# Mutations in a minibinder against a Rhodococcus DUF3800 domain-containing protein

Target, DUF3800 domain-containing protein from Rhodococcus: MHAFIDESKRGEYALCAGTVATVDLTLLRRQMNALRPPGHTRIHMTGVGKKLAPKIVSEVARLEATSRLYVVGSKKMNEGQARDVALAAAIRDLAQMPVTNLVIESCDQDREDNRIIREQLGAAPFRYTHDPPTNPLLWIPDVHAWAWGRGGSMRAKIAHRSPL

Binder, 66-residue starting design and first template: MSKIYLVTIDSLGIDPETGSGLVRIRVRLWDKDPKELFKEIKSKDAVVHEKEADEAVEKFKKELEK

All structures and binding effects below are computed, not measured, and any of them could be wrong.

## I14N

Problem: I14, on the binder's first strand, rests against the target's H160. The mutation I14N replaces a greasy side chain with a polar one of similar size. Does the polar group suit this spot?

Solution: The variant ranks level with the template, which stays as it is. N14 hydrogen-bonds to H160 and to the backbone of R161, and touches both residues. The likely reading is that this polar edge of the target accepts either kind of side chain, with the new hydrogen bonds roughly repaying the lost hydrophobic surface.

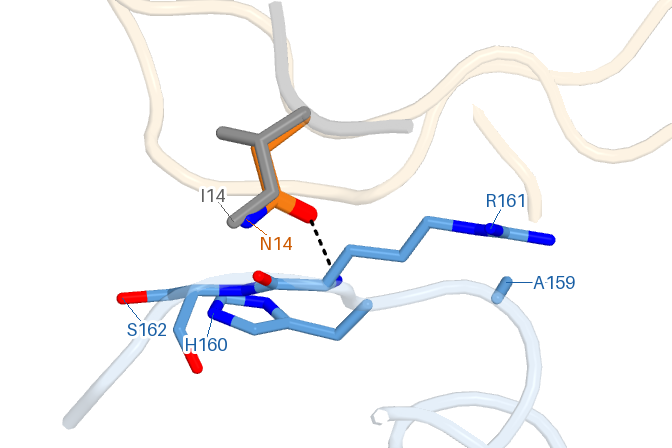
I14N, with the old side chain in gray, the new one in orange and the target's A159, H160, R161 and S162 in blue. These views use one predicted model apiece and draw its polar contacts as dashes; a bond that most other predictions lack is treated as absent in the text.

## L37I

Problem: L37 lies in the binder's loop between strand 2 and the helix, against the target's E119 and Q120. L37I keeps the size and greasiness but moves the branch point. Does the shape matter?

Solution: No real change is predicted, and the template is kept. I37 leaves E119 and Q120 and meets the target's V85 instead. Both side chains are hydrophobic and equally large, which probably explains why one substitutes for the other.

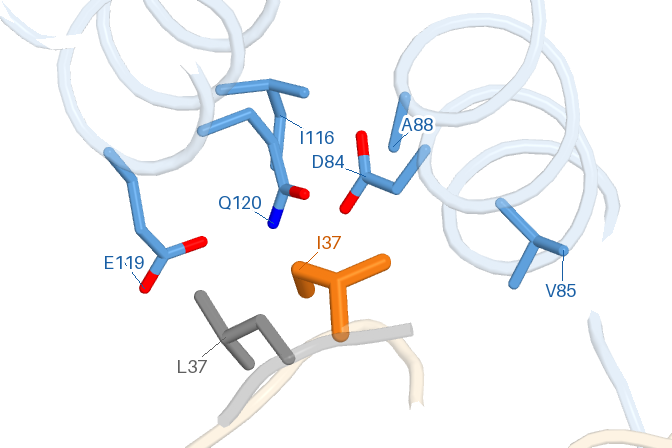
L37I beside the target's D84, V85, A88, I116, E119 and Q120.

## R28K

Problem: On the binder's second strand, R28 forms a salt bridge with the target's D93. R28K preserves the positive charge on a different side chain. Is the charge enough?

Solution: By the score the variant is neither superior nor inferior, so the template stands. K28 makes no lasting contact with the target, and the salt bridge is gone from the model. That the ranking holds anyway suggests this bridge contributes little to predicted binding.

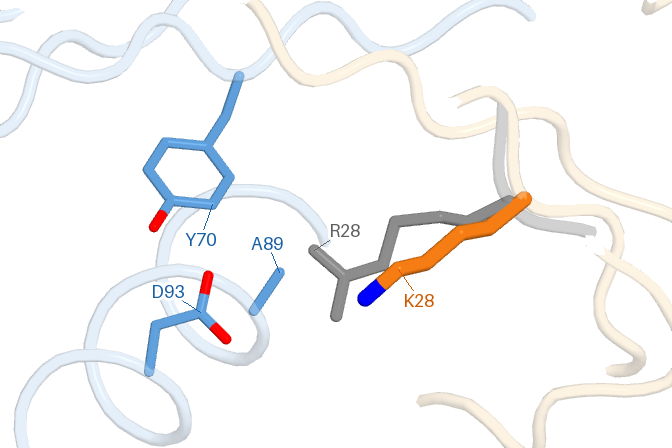
R28K near the target's Y70, A89 and D93.

## D10R

Problem: D10, on strand 1, pairs with the target's R68 in a salt bridge and lies against it. D10R reverses the charge. What happens opposite an arginine?

Solution: The mutation is predicted to weaken binding, and the template is unchanged. R10 still lies against R68, but two positive charges now sit close together. Their repulsion is the probable cause of the loss.

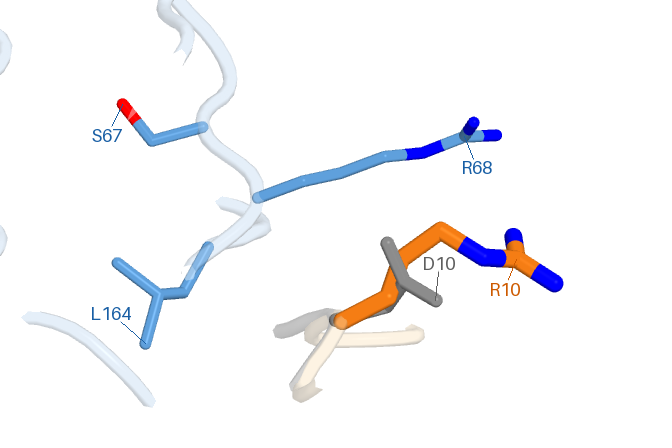
D10R facing the target's S67, R68 and L164.

## I9Q

Problem: I9 is central in strand 1. Its backbone hydrogen-bonds to the backbone of the target's L69, while its side chain contacts L69 and W148. I9Q puts a polar amide there. Can the site take it?

Solution: The variant ranks far lower, and the template is retained. The model no longer settles on a trustworthy placement at this position, so the new contacts cannot be read. A plausible reason is that a polar side chain is a poor match for the hydrophobic surfaces of L69 and W148.

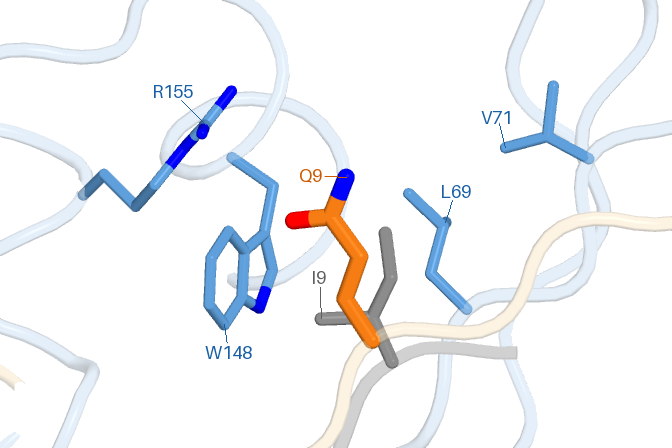
I9Q near the target's L69, V71, W148 and R155.

## E50R

Problem: E50, on the binder's helix, lies against the target's A156 and A159. E50R gives a long side chain of opposite charge. Does the contact survive, and is that sufficient?

Solution: The contact survives, yet the mutation is computed to be strongly unfavorable, and the template remains. R50 touches the same two alanines, so the listed contacts do not explain the drop. The reversed charge is the likeliest culprit, since this stretch of the target also carries the positive R155.

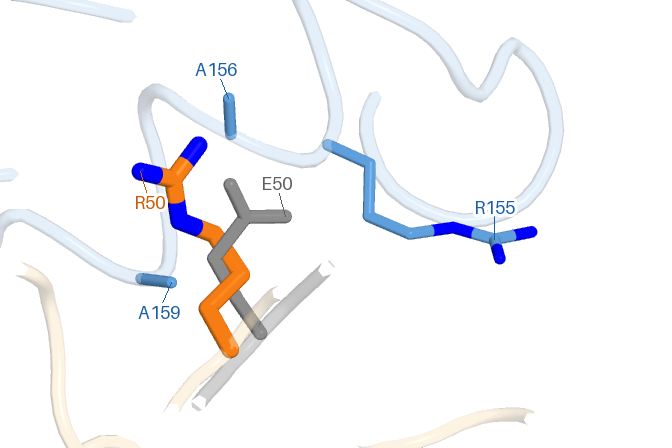
E50R with the target's R155, A156 and A159.

## T8W

Problem: T8, on strand 1, is a small residue touching the target's R68 and Y70. T8W offers a large aromatic surface to the same neighbors. Is bigger better?

Solution: The variant is inferior by the score, and the template is kept. W8 meets only the same two residues, while contacts shift elsewhere: I4 and F38 both lose V85, though L37 gains it. The extra bulk probably disturbs the surrounding fit without earning a new partner of its own.

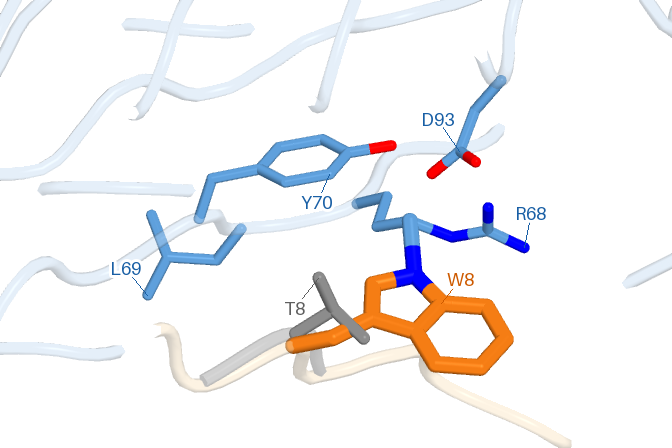
T8W among the target's R68, L69, Y70 and D93.

## L6Y

Problem: L6, also on strand 1, rests on the target's Y70. L6Y adds an aromatic ring and a hydroxyl. Would a larger side chain reach more of the target?

Solution: It does reach more, touching Y70, V72, V85 and A89, but a loss is predicted and the template stays. The salt bridge between R28 and D93 also disappears, though R28K lost it without penalty. Perhaps the added size and polarity suit this mostly greasy pocket poorly; the contact list alone would have suggested otherwise.

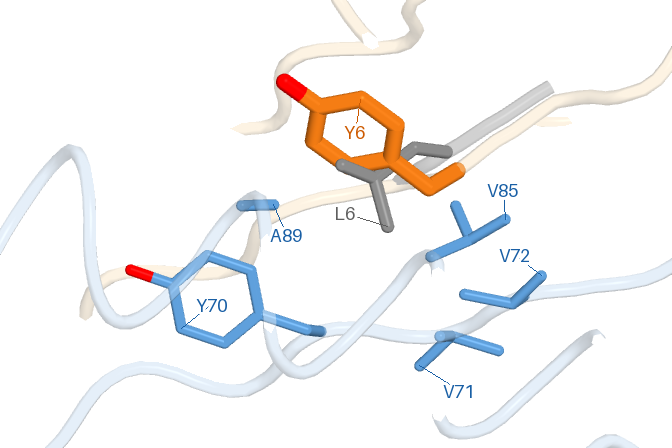
L6Y against the target's Y70, V71, V72, V85 and A89.

## I9W

Problem: Return to I9, with its backbone pairing to L69 and its side chain against L69 and W148. I9W remains hydrophobic but is much larger. Does greasiness alone satisfy this position?

Solution: It does not: the predicted loss is large, and the template is not replaced. W9 keeps the backbone pairing and both side-chain contacts, but the binder's A53 loses its own contact with W148. Size is the likely problem here, as polarity may have been for I9Q.

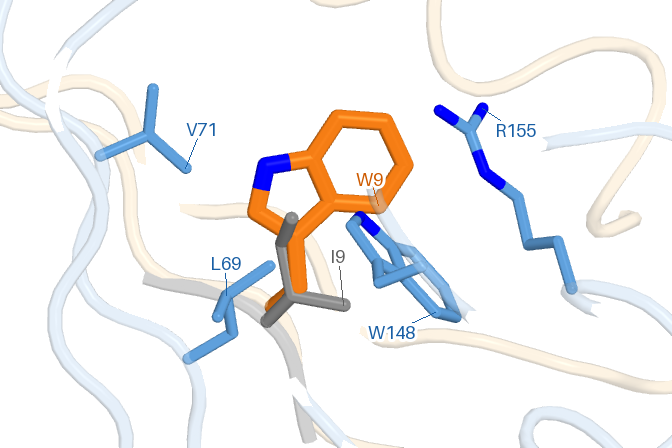
I9W near the target's L69, V71, W148 and R155.

## E50D

Problem: E50 on the helix touches the target's A156 and A159. E50D retains the negative charge on a shorter side chain. Is the charge all that counts?

Solution: The variant ranks lower, and the template carries on. D50 still touches A159 but no longer A156. Shorter reach is the probable reason, so length seems to matter here alongside charge; the drop is smaller than the one for E50R.

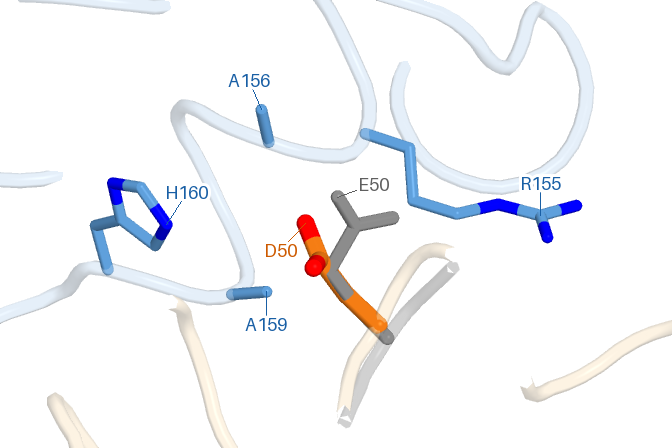
E50D near the target's R155, A156, A159 and H160.

## D10Y

Problem: D10 holds the target's R68 by salt bridge and contact. D10Y removes the charge without reversing it and supplies an aromatic ring. How much does the salt bridge count?

Solution: The ranking is essentially unmoved, and the template is kept. Y10 still lies against R68, although T8 loses its contact there and R28 its bridge to D93. Contact from the ring may compensate for the missing charge pair. Beside D10R, this suggests that repulsion does more harm than a lost attraction.

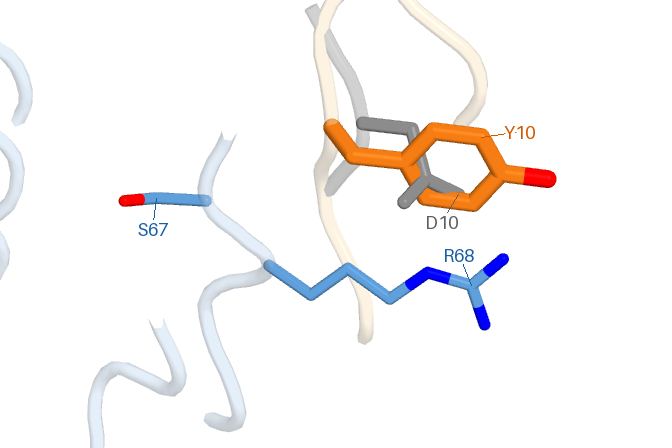
D10Y beside the target's S67 and R68.

## I4E

Problem: I4, near the start of strand 1, rests on the target's M77 and V85. I4E swaps this greasy side chain for a negatively charged one. What could a glutamate find here?

Solution: The mutation is predicted to strengthen binding, and the variant becomes the new template. E4 gives up M77 and V85 and hydrogen-bonds to the target's S74. Nearby, W30 picks up M77, and S11 gains a backbone-to-backbone hydrogen bond with S67. A polar partner for S74 is the likely benefit, though the wider shifts may contribute.

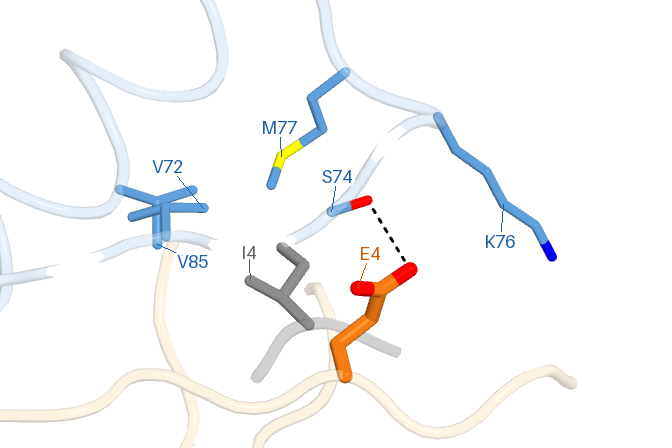
I4E near the target's V72, S74, K76, M77 and V85.

## Y5F

Problem: In the template carrying E4, the strand 1 residue Y5 makes only slight contact with the target's V71, V72 and G73. Y5F removes just the hydroxyl. Is that group doing any work?

Solution: Apparently not, since the variant scores about the same and the template holds. F5 grazes the same three residues. With so little contact on either side of the change, a flat result is what one would expect.

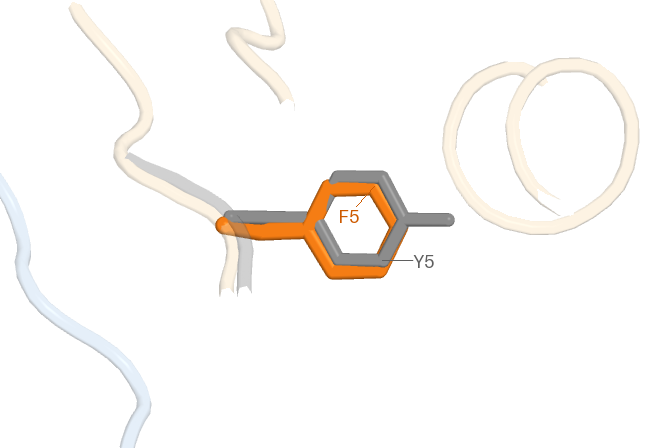
Y5F, where no target residue is close enough to be drawn.

## P34K

Problem: P34 sits in the binder's loop and has no steady contact with the target. P34K introduces a long, positively charged side chain. Can a residue that touches nothing affect the ranking?

Solution: It can: the variant ranks higher and is the template from here on, with E4 and K34 together. K34 has no steady target contact either. The differences lie elsewhere, with L6 reaching V85 and A89, and K32 reaching M77. An indirect effect through the loop is possible, but the contacts do not establish it.

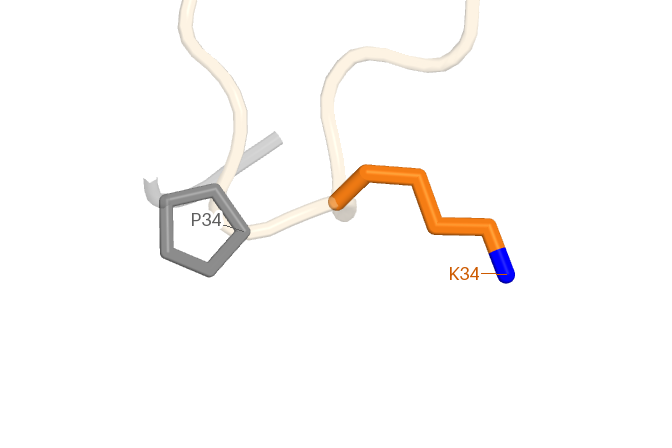
P34K, with the old binder laid onto the new pose and no target residue close enough to be drawn.

## K35R

Problem: K35, next along the loop, also lacks a steady target contact. K35R exchanges one positive side chain for another. Does this neighbor behave like position 34?

Solution: The variant is on a par with the template, which is retained. R35 touches nothing steadily. L6 loses V85 and A89, and S11 replaces I14 in touching R161, yet the ranking hardly responds. Keeping the charge, away from the target, fits a neutral result.

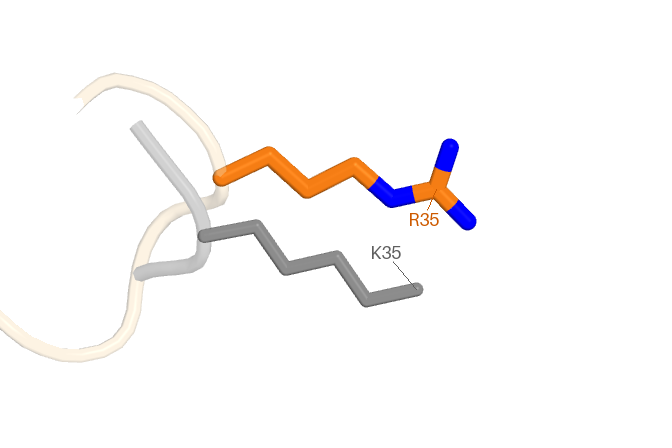
K35R, where no target residue is close enough to be drawn.

## G21K

Problem: G21, on strand 2, has no side chain and only brushes the target's A159 and H160. G21K extends a long, charged one toward them. Is there something to gain?

Solution: There is a new interaction, but the mutation is computed to be unfavorable and the template stays. K21 hydrogen-bonds to the backbone of A156 and lies against H160, while I14 loses R161. One possible cost is the added positive charge in a region that already contains R155 and R161.

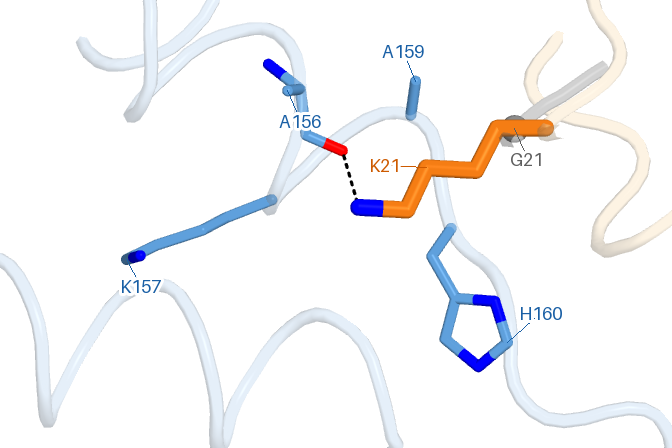
G21K near the target's A156, K157, A159 and H160.

## E4I

Problem: E4 hydrogen-bonds to the target's S74. E4I restores the original isoleucine, now with K34 present. Does the preference at this position still hold?

Solution: It holds: the variant is inferior by the score, and E4 is kept. I4 returns to M77 and V85, while L6 loses V72 and V85 and regains Y70. Hydrophobic contact again appears to be worth less here than the polar link to S74, in agreement with I4E.

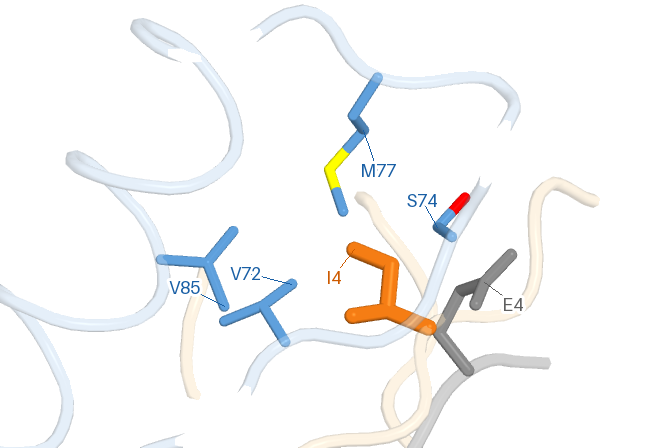
E4I near the target's V72, S74, M77 and V85.

## F38V

Problem: F38, at the end of the loop, rests on the target's V85 and A89. F38V stays hydrophobic but is much smaller and lacks the ring. Will a smaller greasy residue do?

Solution: The predicted loss is large, and the template survives. V38 touches only A88, and L6 loses V85 and A89. The smaller side chain probably covers too little of this hydrophobic patch, and the contacts gained by E4, L6 and W30 do not make up for it.

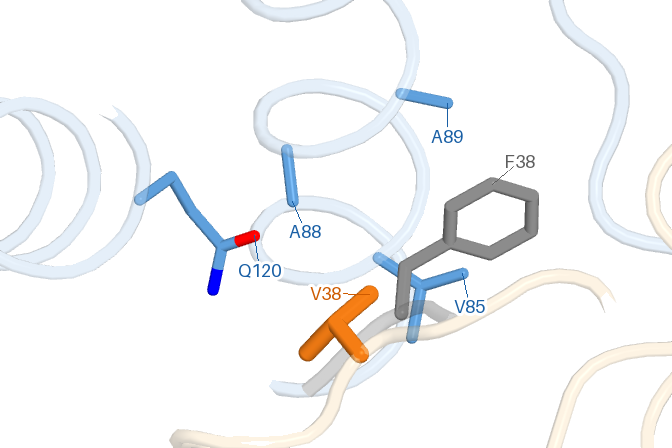
F38V beside the target's V85, A88, A89 and Q120.

## The resulting design

The best design is the last template, which differs from the start by I4E and P34K. It ranks far higher than the starting design, and its interface is modelled with confidence.

Final binder: MSKEYLVTIDSLGIDPETGSGLVRIRVRLWDKDKKELFKEIKSKDAVVHEKEADEAVEKFKKELEK

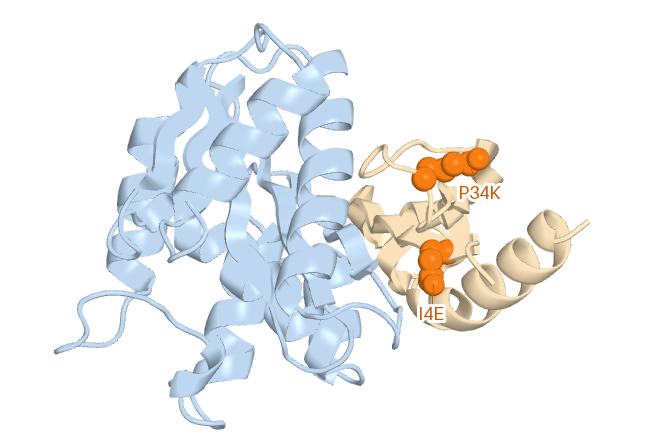
The whole final complex, with the target in pale blue, the binder in pale orange and the side chains that differ from the start as orange spheres.

## What this target wants from a binder

The predictions favor a strand laid along the target's S67 to S74, with a loop and a helix covering the surfaces beside it. The most demanding positions are I9 and F38. At 9, facing L69 and W148, they favor a mid-sized hydrophobic residue: glutamine and tryptophan both fall far behind. At 38, a large aromatic covers V85 and A89 where valine does not.

Position 4 favors a polar, acidic side chain near S74, a preference seen in both directions of the swap. Position 50 favors glutamate, with both its length and its negative charge apparently useful. Leucine at 6 and threonine at 8 each outrank the one larger aromatic tried there. Opposite R68, position 10 accepts aspartate or tyrosine, but arginine is best avoided.

Other places are forgiving. I14, L37 and R28 each tolerate the single change tried, so the salt bridge from R28 to D93 seems dispensable. Lysine at 34 is favored for reasons the contacts leave open.

Above all, the predictions advise against adding positive charge near R68 or R155, and against counting contacts as proof of improvement: T8W, L6Y and G21K all keep or add contacts of their own and still rank lower.